The starting design is an 88-residue minibinder that lies along the helices of phage tail assembly chaperone G from Clostridium. Every structure and binding outcome here is computed, not measured.

Target sequence: MKLKIGDKTYEQLKFKGRVMRNLLVIQQDFELKQQDNEFGAEDLDVMCEFIANAFGGQFTSDDVLDELEYAEIIEAFRNISSELSKKANAQMKKFEKK

Starting design: SPEREVLNEIVRRAQRARRELADVRRELAAAPPSDGDRVDSLRRRIYALLSELAQLMMDFNDVFFNVDFPGIGDPAAAERVLRRMQRQ

Modelled complex:
Amino acid sequence: MKLKIGDKTYEQLKFKGRVMRNLLVIQQDFELKQQDNEFGAEDLDVMCEFIANAFGGQFTSDDVLDELEYAEIIEAFRNISSELSKKANAQMKKFEKK
Amino acid sequence: SPEREVLNEIVRRAQRARRELADVRRELAAAPPSDGDRVDSLRRRIYALLSELAQLMMDFNDVFFNVDFPGIGDPAAAERVLRRMQRQ
């Protein structure tokens, strides 16, 4: 996956298992908050930190927050989440058939 | 809103799947190792539940960002997810 931050493009080929662990925690928090429409600034910070950590610290969460537009931050979070979830689903379906 | 209702259903299904997963894992831990058919059945159920949870995570992300970040996501996501869930 590639992500442009400022004038530089970063590439992350594989996401480590800690990234999936972090995603599972964030997902459950967002599930709890969605019922009351309580998404706020701290949740954007959480997403920026997640993106920076997913890319192995090649850039900081502040680099994400300061250089990407709001919509670009959301889209990056969604794209990482989607890739991790698709891989997990495919792996679990393989194991189910054993 | 219809989108919020879809999100609530996704969350309910995820919570139910997590509870069942805990129960099946407990049953597997208690199962006699000599009962291969039961062990295999419980193991297959665990992987089915993990696959369901992975799909629900994708569905949540597809719908959630339309509700809380208007104009960013796919506006058809809630209807697409609802149709899939109704077929299950």
């Amino acid at each position: 996956m590639k992500l442009k931050i400022g004038d530089k493009t970063y590439e992350q080929l594989k996401f480590k298992g800690r990234v999936m662990r972090n995603l599972l925690v964030i997902q459950q928090d967002f599930e709890l908050k969605q019922q009351d429409n309580e998404f706020g600034a701290e949740d954007l910070d959480v997403m920026c930190e997640f993106i920076a950590n997913a890319f192995g610290g090649q850039f900081t969460s502040d680099d994400v927050l300061d250089e990407l537009e709001y919509a670009e931050i959301i889209e990056a979070f969604r794209n990482i989440s989607s890739e991790l979830s698709k891989k997990a689903n495919a792996q679990m379906k393989k194991f189910e058939k054993k | 809103s219809p989108e919020r209702e879809v999100l609530n259903e996704i969350v309910r299904r995820a919570q139910r799947a997590r509870r069942e997963l805990a129960d099946v894992r407990r049953e597997l831990a208690a199962a006699p190792p000599s009962d291969g058919d039961r062990v295999d059945s419980l193991r297959r159920r665990i992987y089915a539940l993990l696959s369901e949870l992975a799909q629900l995570m994708m569905d949540f992300n597809d719908v959630f960002f339309n509700v809380d970040f208007p104009g960013i996501g796919d506006p058809a996501a809630a209807e697409r997810v609802l149709r899939r869930m109704q077929r299950q």

The binder's first helix faces target Q28, E31, Q34 and N37. Its second helix runs from target F95 and E96 at one end to F30 and F39 at the other, and the following loop reaches target Y70, A71 and I74. Each new design is made from the best design so far, and its changes are kept only if predicted binding improves.

What's the verdict on L7M with R44I? Very unfavourable: predicted binding is far weaker. Binder L7 originally rests against target Q34, while R44 only grazes target E96 and K98. The variant can't be placed reliably on the target, so there are no new contacts to explain the drop.

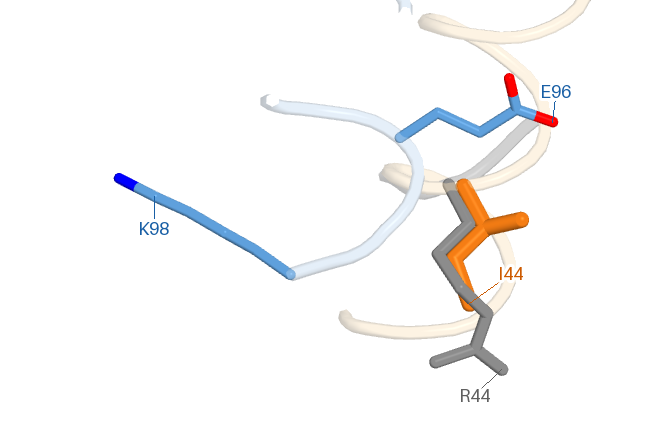
R44I near target E96 and K98, overlaid on the earlier pose, with the old side chain gray, the new one orange and target residues blue. In every panel, a dashed line is a polar contact in that particular model; some don't hold up in repeat predictions, and the text doesn't count them.

Should S51A with M58I be considered a gain-of-binding variant? Yes, it is predicted to gain binding. Binder S51 hydrogen bonds to target N89; alanine keeps a link through the backbone and adds packing against target M92. Isoleucine at 58 still sits on target S85 and K86 but lets go of N89. A nonpolar methyl plausibly suits the neighbouring methionine, though either change could be responsible. Both carry forward.

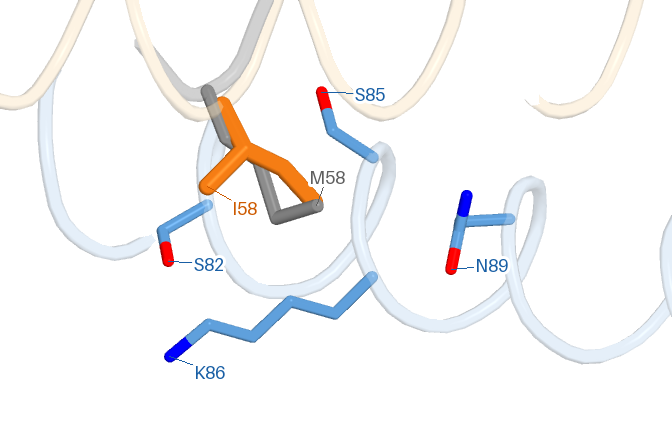
M58I beside target S82, S85, K86 and N89.

How does V11N with A48K look for binding? Poor; modelled binding deteriorates sharply. Binder position 11 still touches target E31, and 48 still touches target E96, where the lysine forms no salt bridge. Farther away, binder F60, F65 and F69 each lose a contact, suggesting a disturbance beyond the two changed sites.

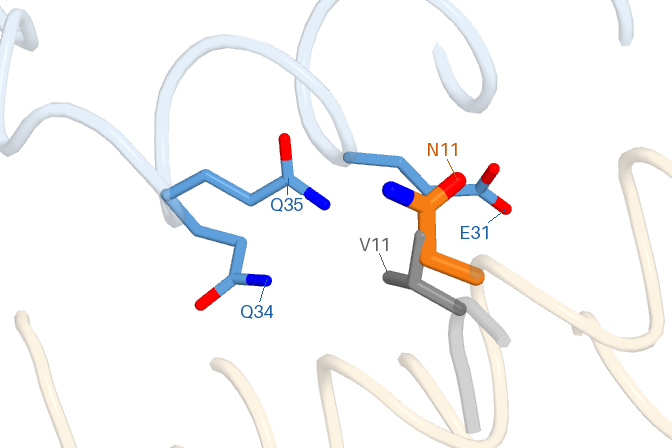
V11N beside target E31, Q34 and Q35.

What's the verdict on A14I? Favourable: predicted binding improves. The binder's alanine hardly reaches target E31, whereas isoleucine packs against it. Even a charged glutamate has a stretch of hydrocarbon, which the larger side chain probably covers. This change is made alone, so it earns the credit, and it is kept.

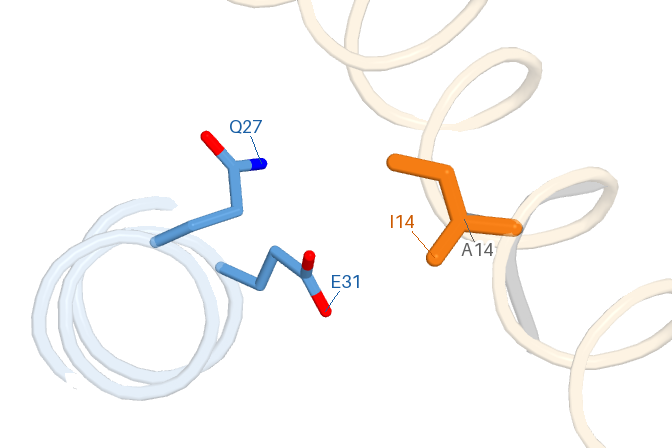
A14I beside target Q27 and E31.

Should L7I with R44K be considered a gain-of-binding variant? No, computed binding is about the same. Isoleucine takes over leucine's contact with target Q34. Lysine keeps the positive charge at binder position 44 but only brushes target E96, which arginine packs against, and binder N8 loses its hydrogen bond to target Q34. These conservative changes seem tolerated, but neither is kept.

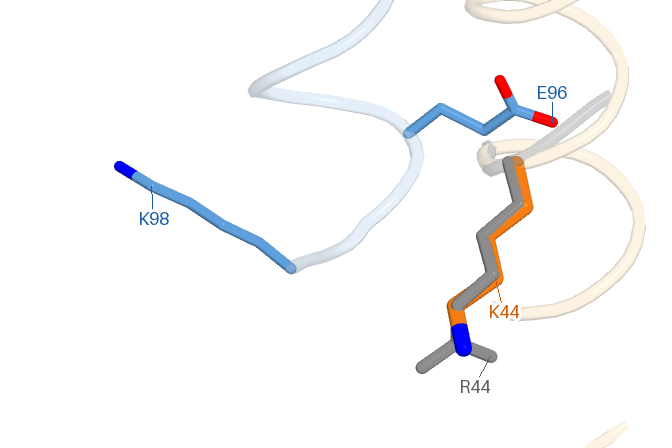
R44K near target E96 and K98.

How does N66V with D68F look for binding? Very promising: predicted binding improves greatly. Binder D68 touches only target F39, while phenylalanine spreads across target Q34, N37 and F39. Replacing a charge with a ring beside another ring is the likely benefit. Binder position 66 has no lasting target contact before or after, although an indirect contribution can't be excluded. Both changes join the best design so far.

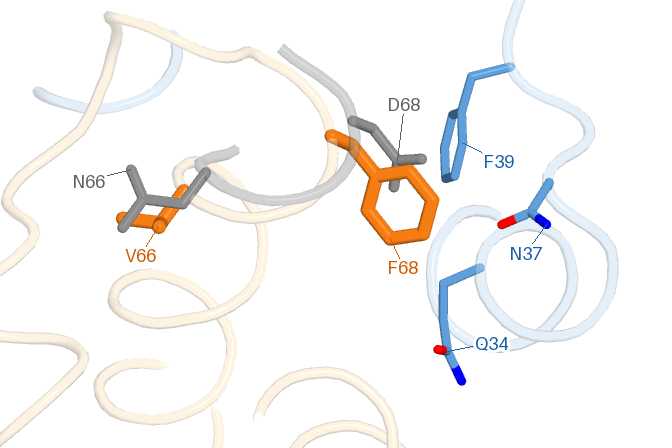
D68F and N66V, with target Q34, N37 and F39.

What's the verdict on L50V with N61H? Unfavourable, with weaker predicted binding. Valine still meets target M92, as leucine does, but binder Y47 loses its hold on that residue. Histidine trades binder N61's hydrogen bond to the backbone of target R78 for bonds to target Q27 and S81. Extra polar partners apparently don't make up for what is lost.

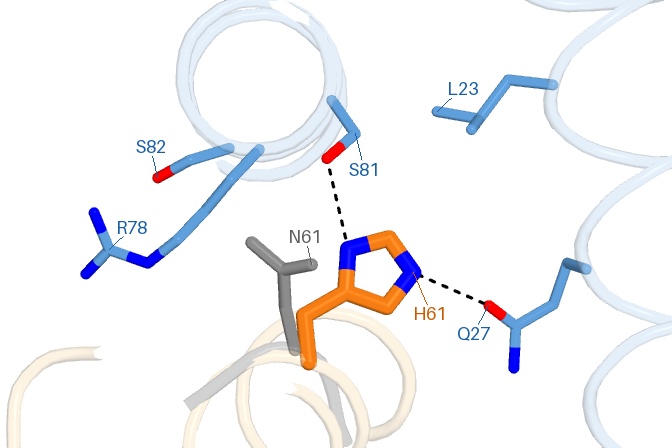
N61H among target L23, Q27, R78, S81 and S82.

Should V11Q with Q55N be considered a gain-of-binding variant? No, it is predicted to lose a great deal of binding. Glutamine keeps binder position 11 on target E31 and adds a hydrogen bond to target Q35. Binder position 55 goes from skimming target N89 to bonding with target S85. These contacts don't explain the loss, though polar groups must give up water to make such bonds.

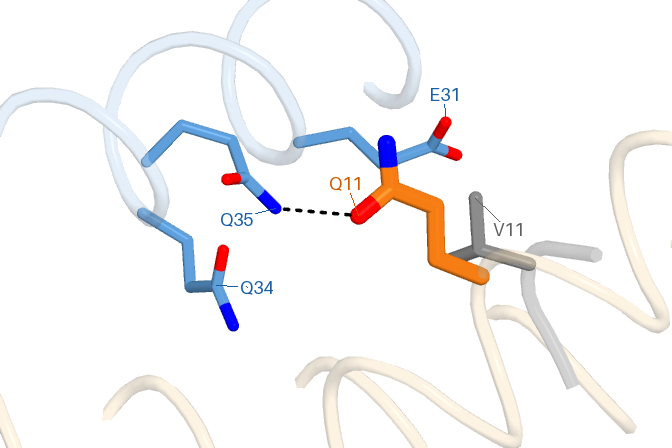
V11Q beside target E31, Q34 and Q35.

How does I14V with A51V look for binding? Poor; computed binding falls steeply. Shortening binder I14 nearly removes its contact with target E31. Valine at 51 stays on target M92 but loses the backbone hydrogen bond to target N89, and nearby binder A48 and A54 lose contacts too. Position 14 may need reach, while 51 may have little room for branching.

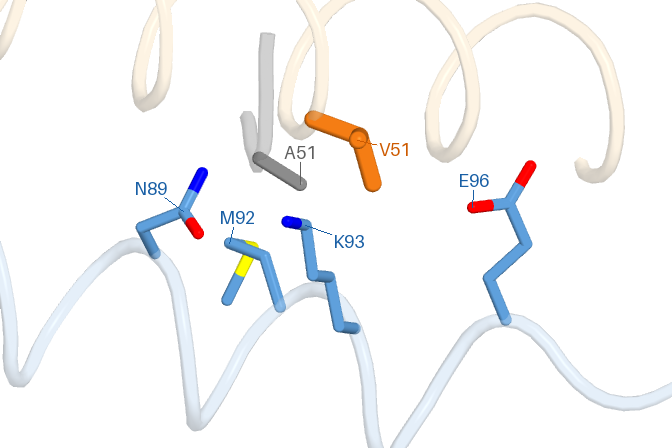
A51V among target N89, M92, K93 and E96.

What's the verdict on L50W with N61V? Strongly unfavourable, with far weaker modelled binding. The binder shifts on the target. Tryptophan meets target M20 instead of M92, and valine packs against target F77, unable to make asparagine's hydrogen bond to target R78. Binder I14 and R18 lose their packing on target E31 and Q28, so the new contacts seem to come at the expense of the established fit.

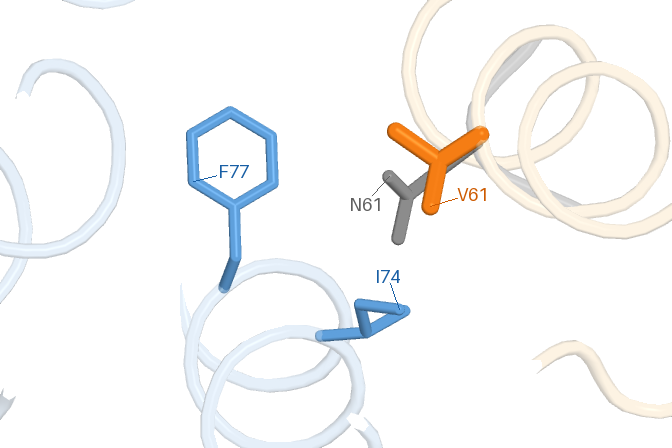
N61V near target I74 and F77, with the old binder overlaid on the new pose.

Should N61E with F68G be considered a gain-of-binding variant? No, it loses heavily in predicted binding. Glutamate bonds to target S81 instead of the R78 backbone. Glycine gives up all of the ring's packing against target Q34, N37 and F39, and also tends to loosen helices. A new salt bridge between binder D62 and target R78 doesn't rescue the design.

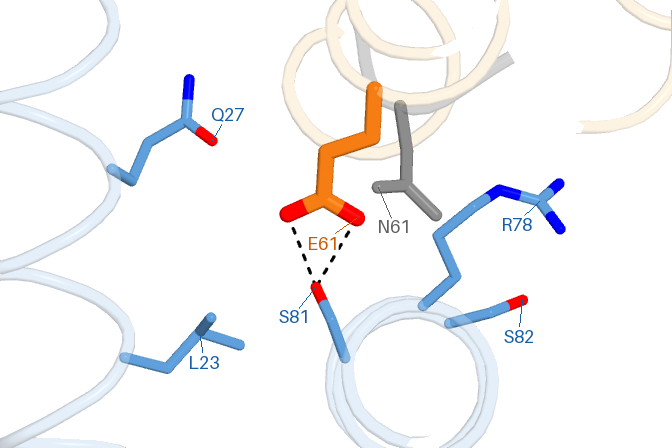
N61E among target L23, Q27, R78, S81 and S82.

How does F60L with F65Q look for binding? Poor; expected binding is much weaker. Binder F60 covers target Q27, F30, E31 and Q34, whereas leucine reaches only Q27. Glutamine at 65 stays near target I74 and hydrogen bonds to R78, but loses F77. Both target phenylalanines are deprived of an aromatic partner, a likely cause of the decline.

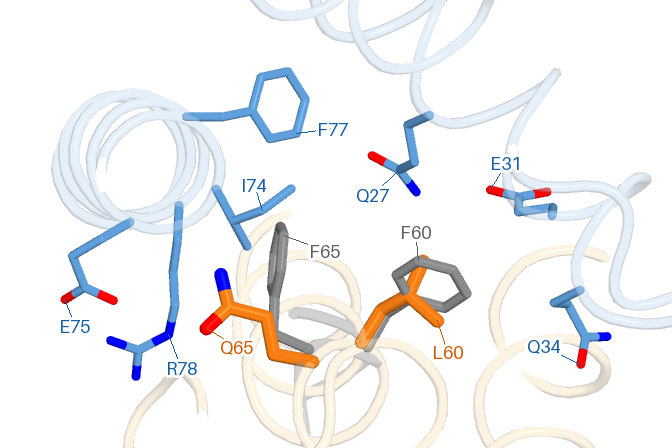
F65Q and F60L, with target Q27, E31, Q34, I74, E75, F77 and R78.

What's the verdict on Y47R with A54S? Unfavourable: predicted binding weakens. Arginine keeps tyrosine's contacts with target F95 and E96 and bonds to the backbone of F95 and K98, but leaves M92. Serine swaps target A88 for M92 and hydrogen bonds to N89, while binder A51 and N61 lose their hydrogen bonds. This partly nonpolar patch may be better served by a ring and a methyl.

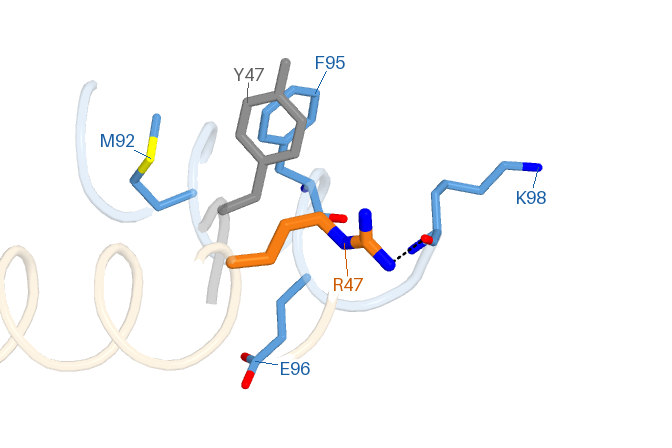
Y47R beside target M92, F95, E96 and K98.

Should V11I with F68Y be considered a gain-of-binding variant? No, modelled binding drops. Isoleucine adds target Q34 to valine's contact with E31. Tyrosine hydrogen bonds to the same Q34 but leaves target N37 and F39. Binder F60 and F64 both lose contact with Q34, hinting that the larger side chains crowd an already busy spot.

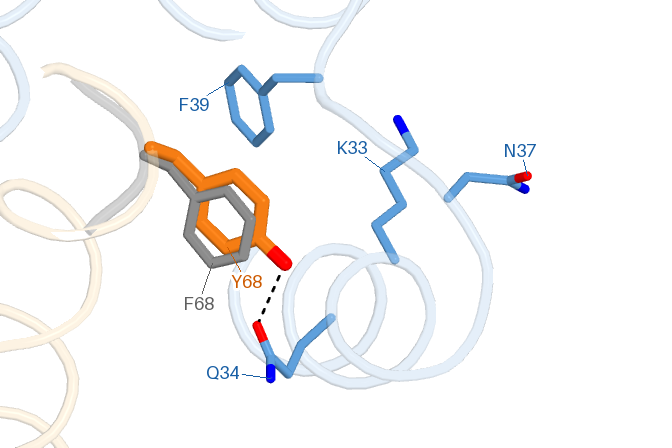
F68Y beside target K33, Q34, N37 and F39.

How does F68L with D74N look for binding? Poor; predicted binding declines. Leucine retains target F39 but misses Q34 and N37, and binder position 74 loses its faint touch on target R78. The binder also shifts, taking its I14 off target E31. Being hydrophobic may not be enough at 68 without the breadth of a ring.

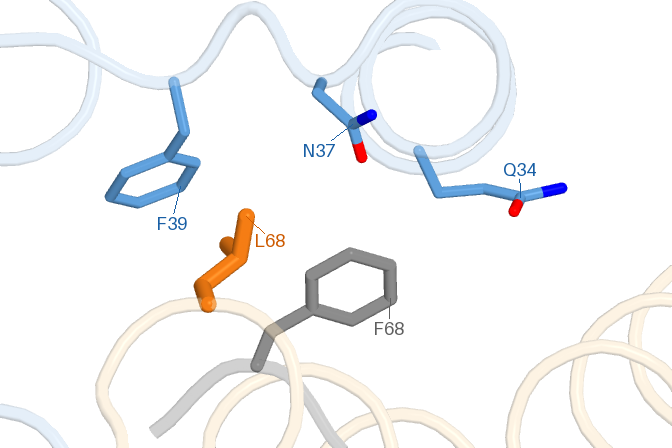
F68L beside target Q34, N37 and F39.

What's the verdict on I58V with D74T? Very unfavourable, with much weaker computed binding. Valine keeps target S85 and K86 and adds N89, while binder position 74 remains at the fringe of target R78. The local contacts offer little explanation. Farther along the helix, however, binder Y47 loses target M92, F95 and E96, which may account for the drop.

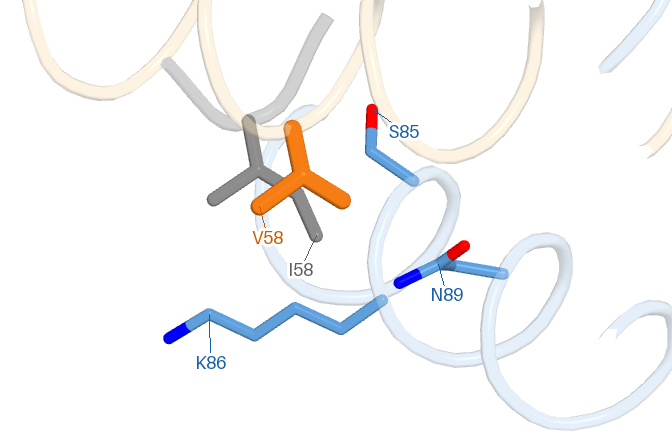
I58V beside target S85, K86 and N89.

Should M57K with F65Y be considered a gain-of-binding variant? No, it is expected to lose much of its binding. Binder M57 lies against target M20, L23, L24 and Q27, but lysine keeps only Q27. Tyrosine preserves phenylalanine's contacts with target I74, F77 and R78. A charge facing a greasy patch is the likelier culprit, though the added hydroxyl could also carry a cost.

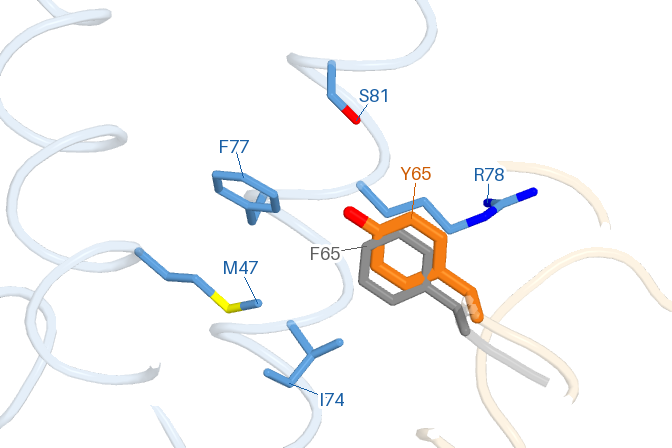
F65Y among target M47, I74, F77, R78 and S81.

How does F60R with F64L look for binding? Poor; predicted binding deteriorates severely. The two binder rings share target F30 and Q34, with F60 also covering Q27 and E31, and F64 reaching F39. Without them, no dependable bound arrangement emerges. Dismantling this aromatic cluster is a plausible cause, but there are no new contacts to check it against.

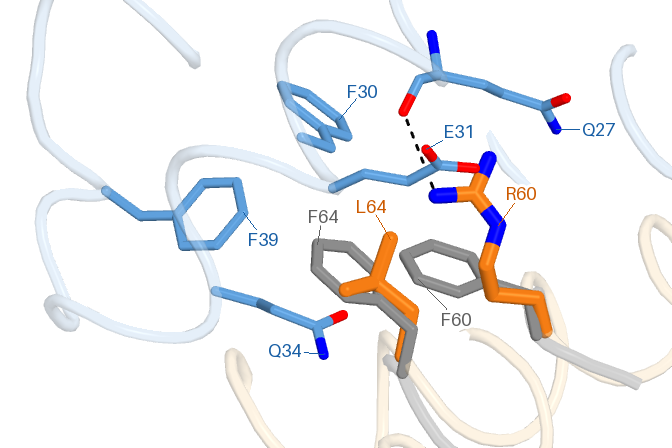
F60R and F64L, with target Q27, F30, E31, Q34 and F39.

The best design overall carries A14I, S51A, M58I, N66V and D68F. It is predicted to bind far better than the starting design, and its interface is modelled with confidence.

Final design: SPEREVLNEIVRRIQRARRELADVRRELAAAPPSDGDRVDSLRRRIYALLAELAQLMIDFNDVFFVVFFPGIGDPAAAERVLRRMQRQ

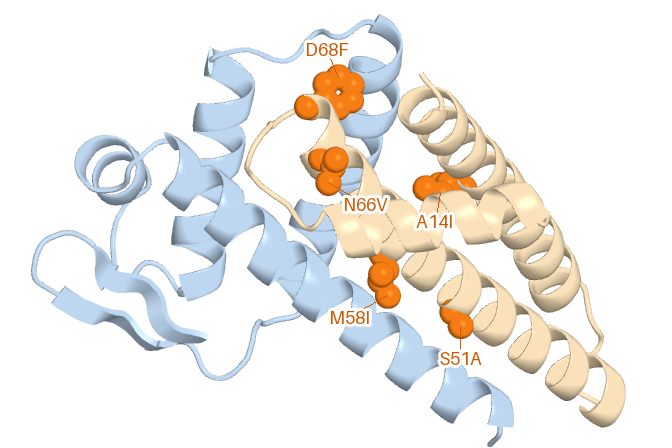
The whole final complex, with the target pale blue, the binder pale orange and side chains that differ from the start as orange spheres.

So what does this target want? The predictions favour broad nonpolar packing: phenylalanines at binder positions 60, 64 and 68 around target F30, Q34 and F39, another at 65 against target I74 and F77, and methionine at 57 on target M20, L23 and L24. Around target M92, they favour binder Y47 and L50, with small alanines at 51 and 54. Binder I14 supplies the reach to target E31, beside a compact V11, and binder I58 covers target S85 and K86. The polar links worth preserving appear to be binder R18 with target E31, binder R4 and N8 around target Q34, and binder N61 with the target R78 backbone.

Most changes come in pairs, so preferences at single positions remain inferences. Still, the predictions argue against shrinking the aromatic side chains, putting charge on the greasy patches, adding bulk at binder positions 50 and 51, or trading close packing for extra hydrogen bonds.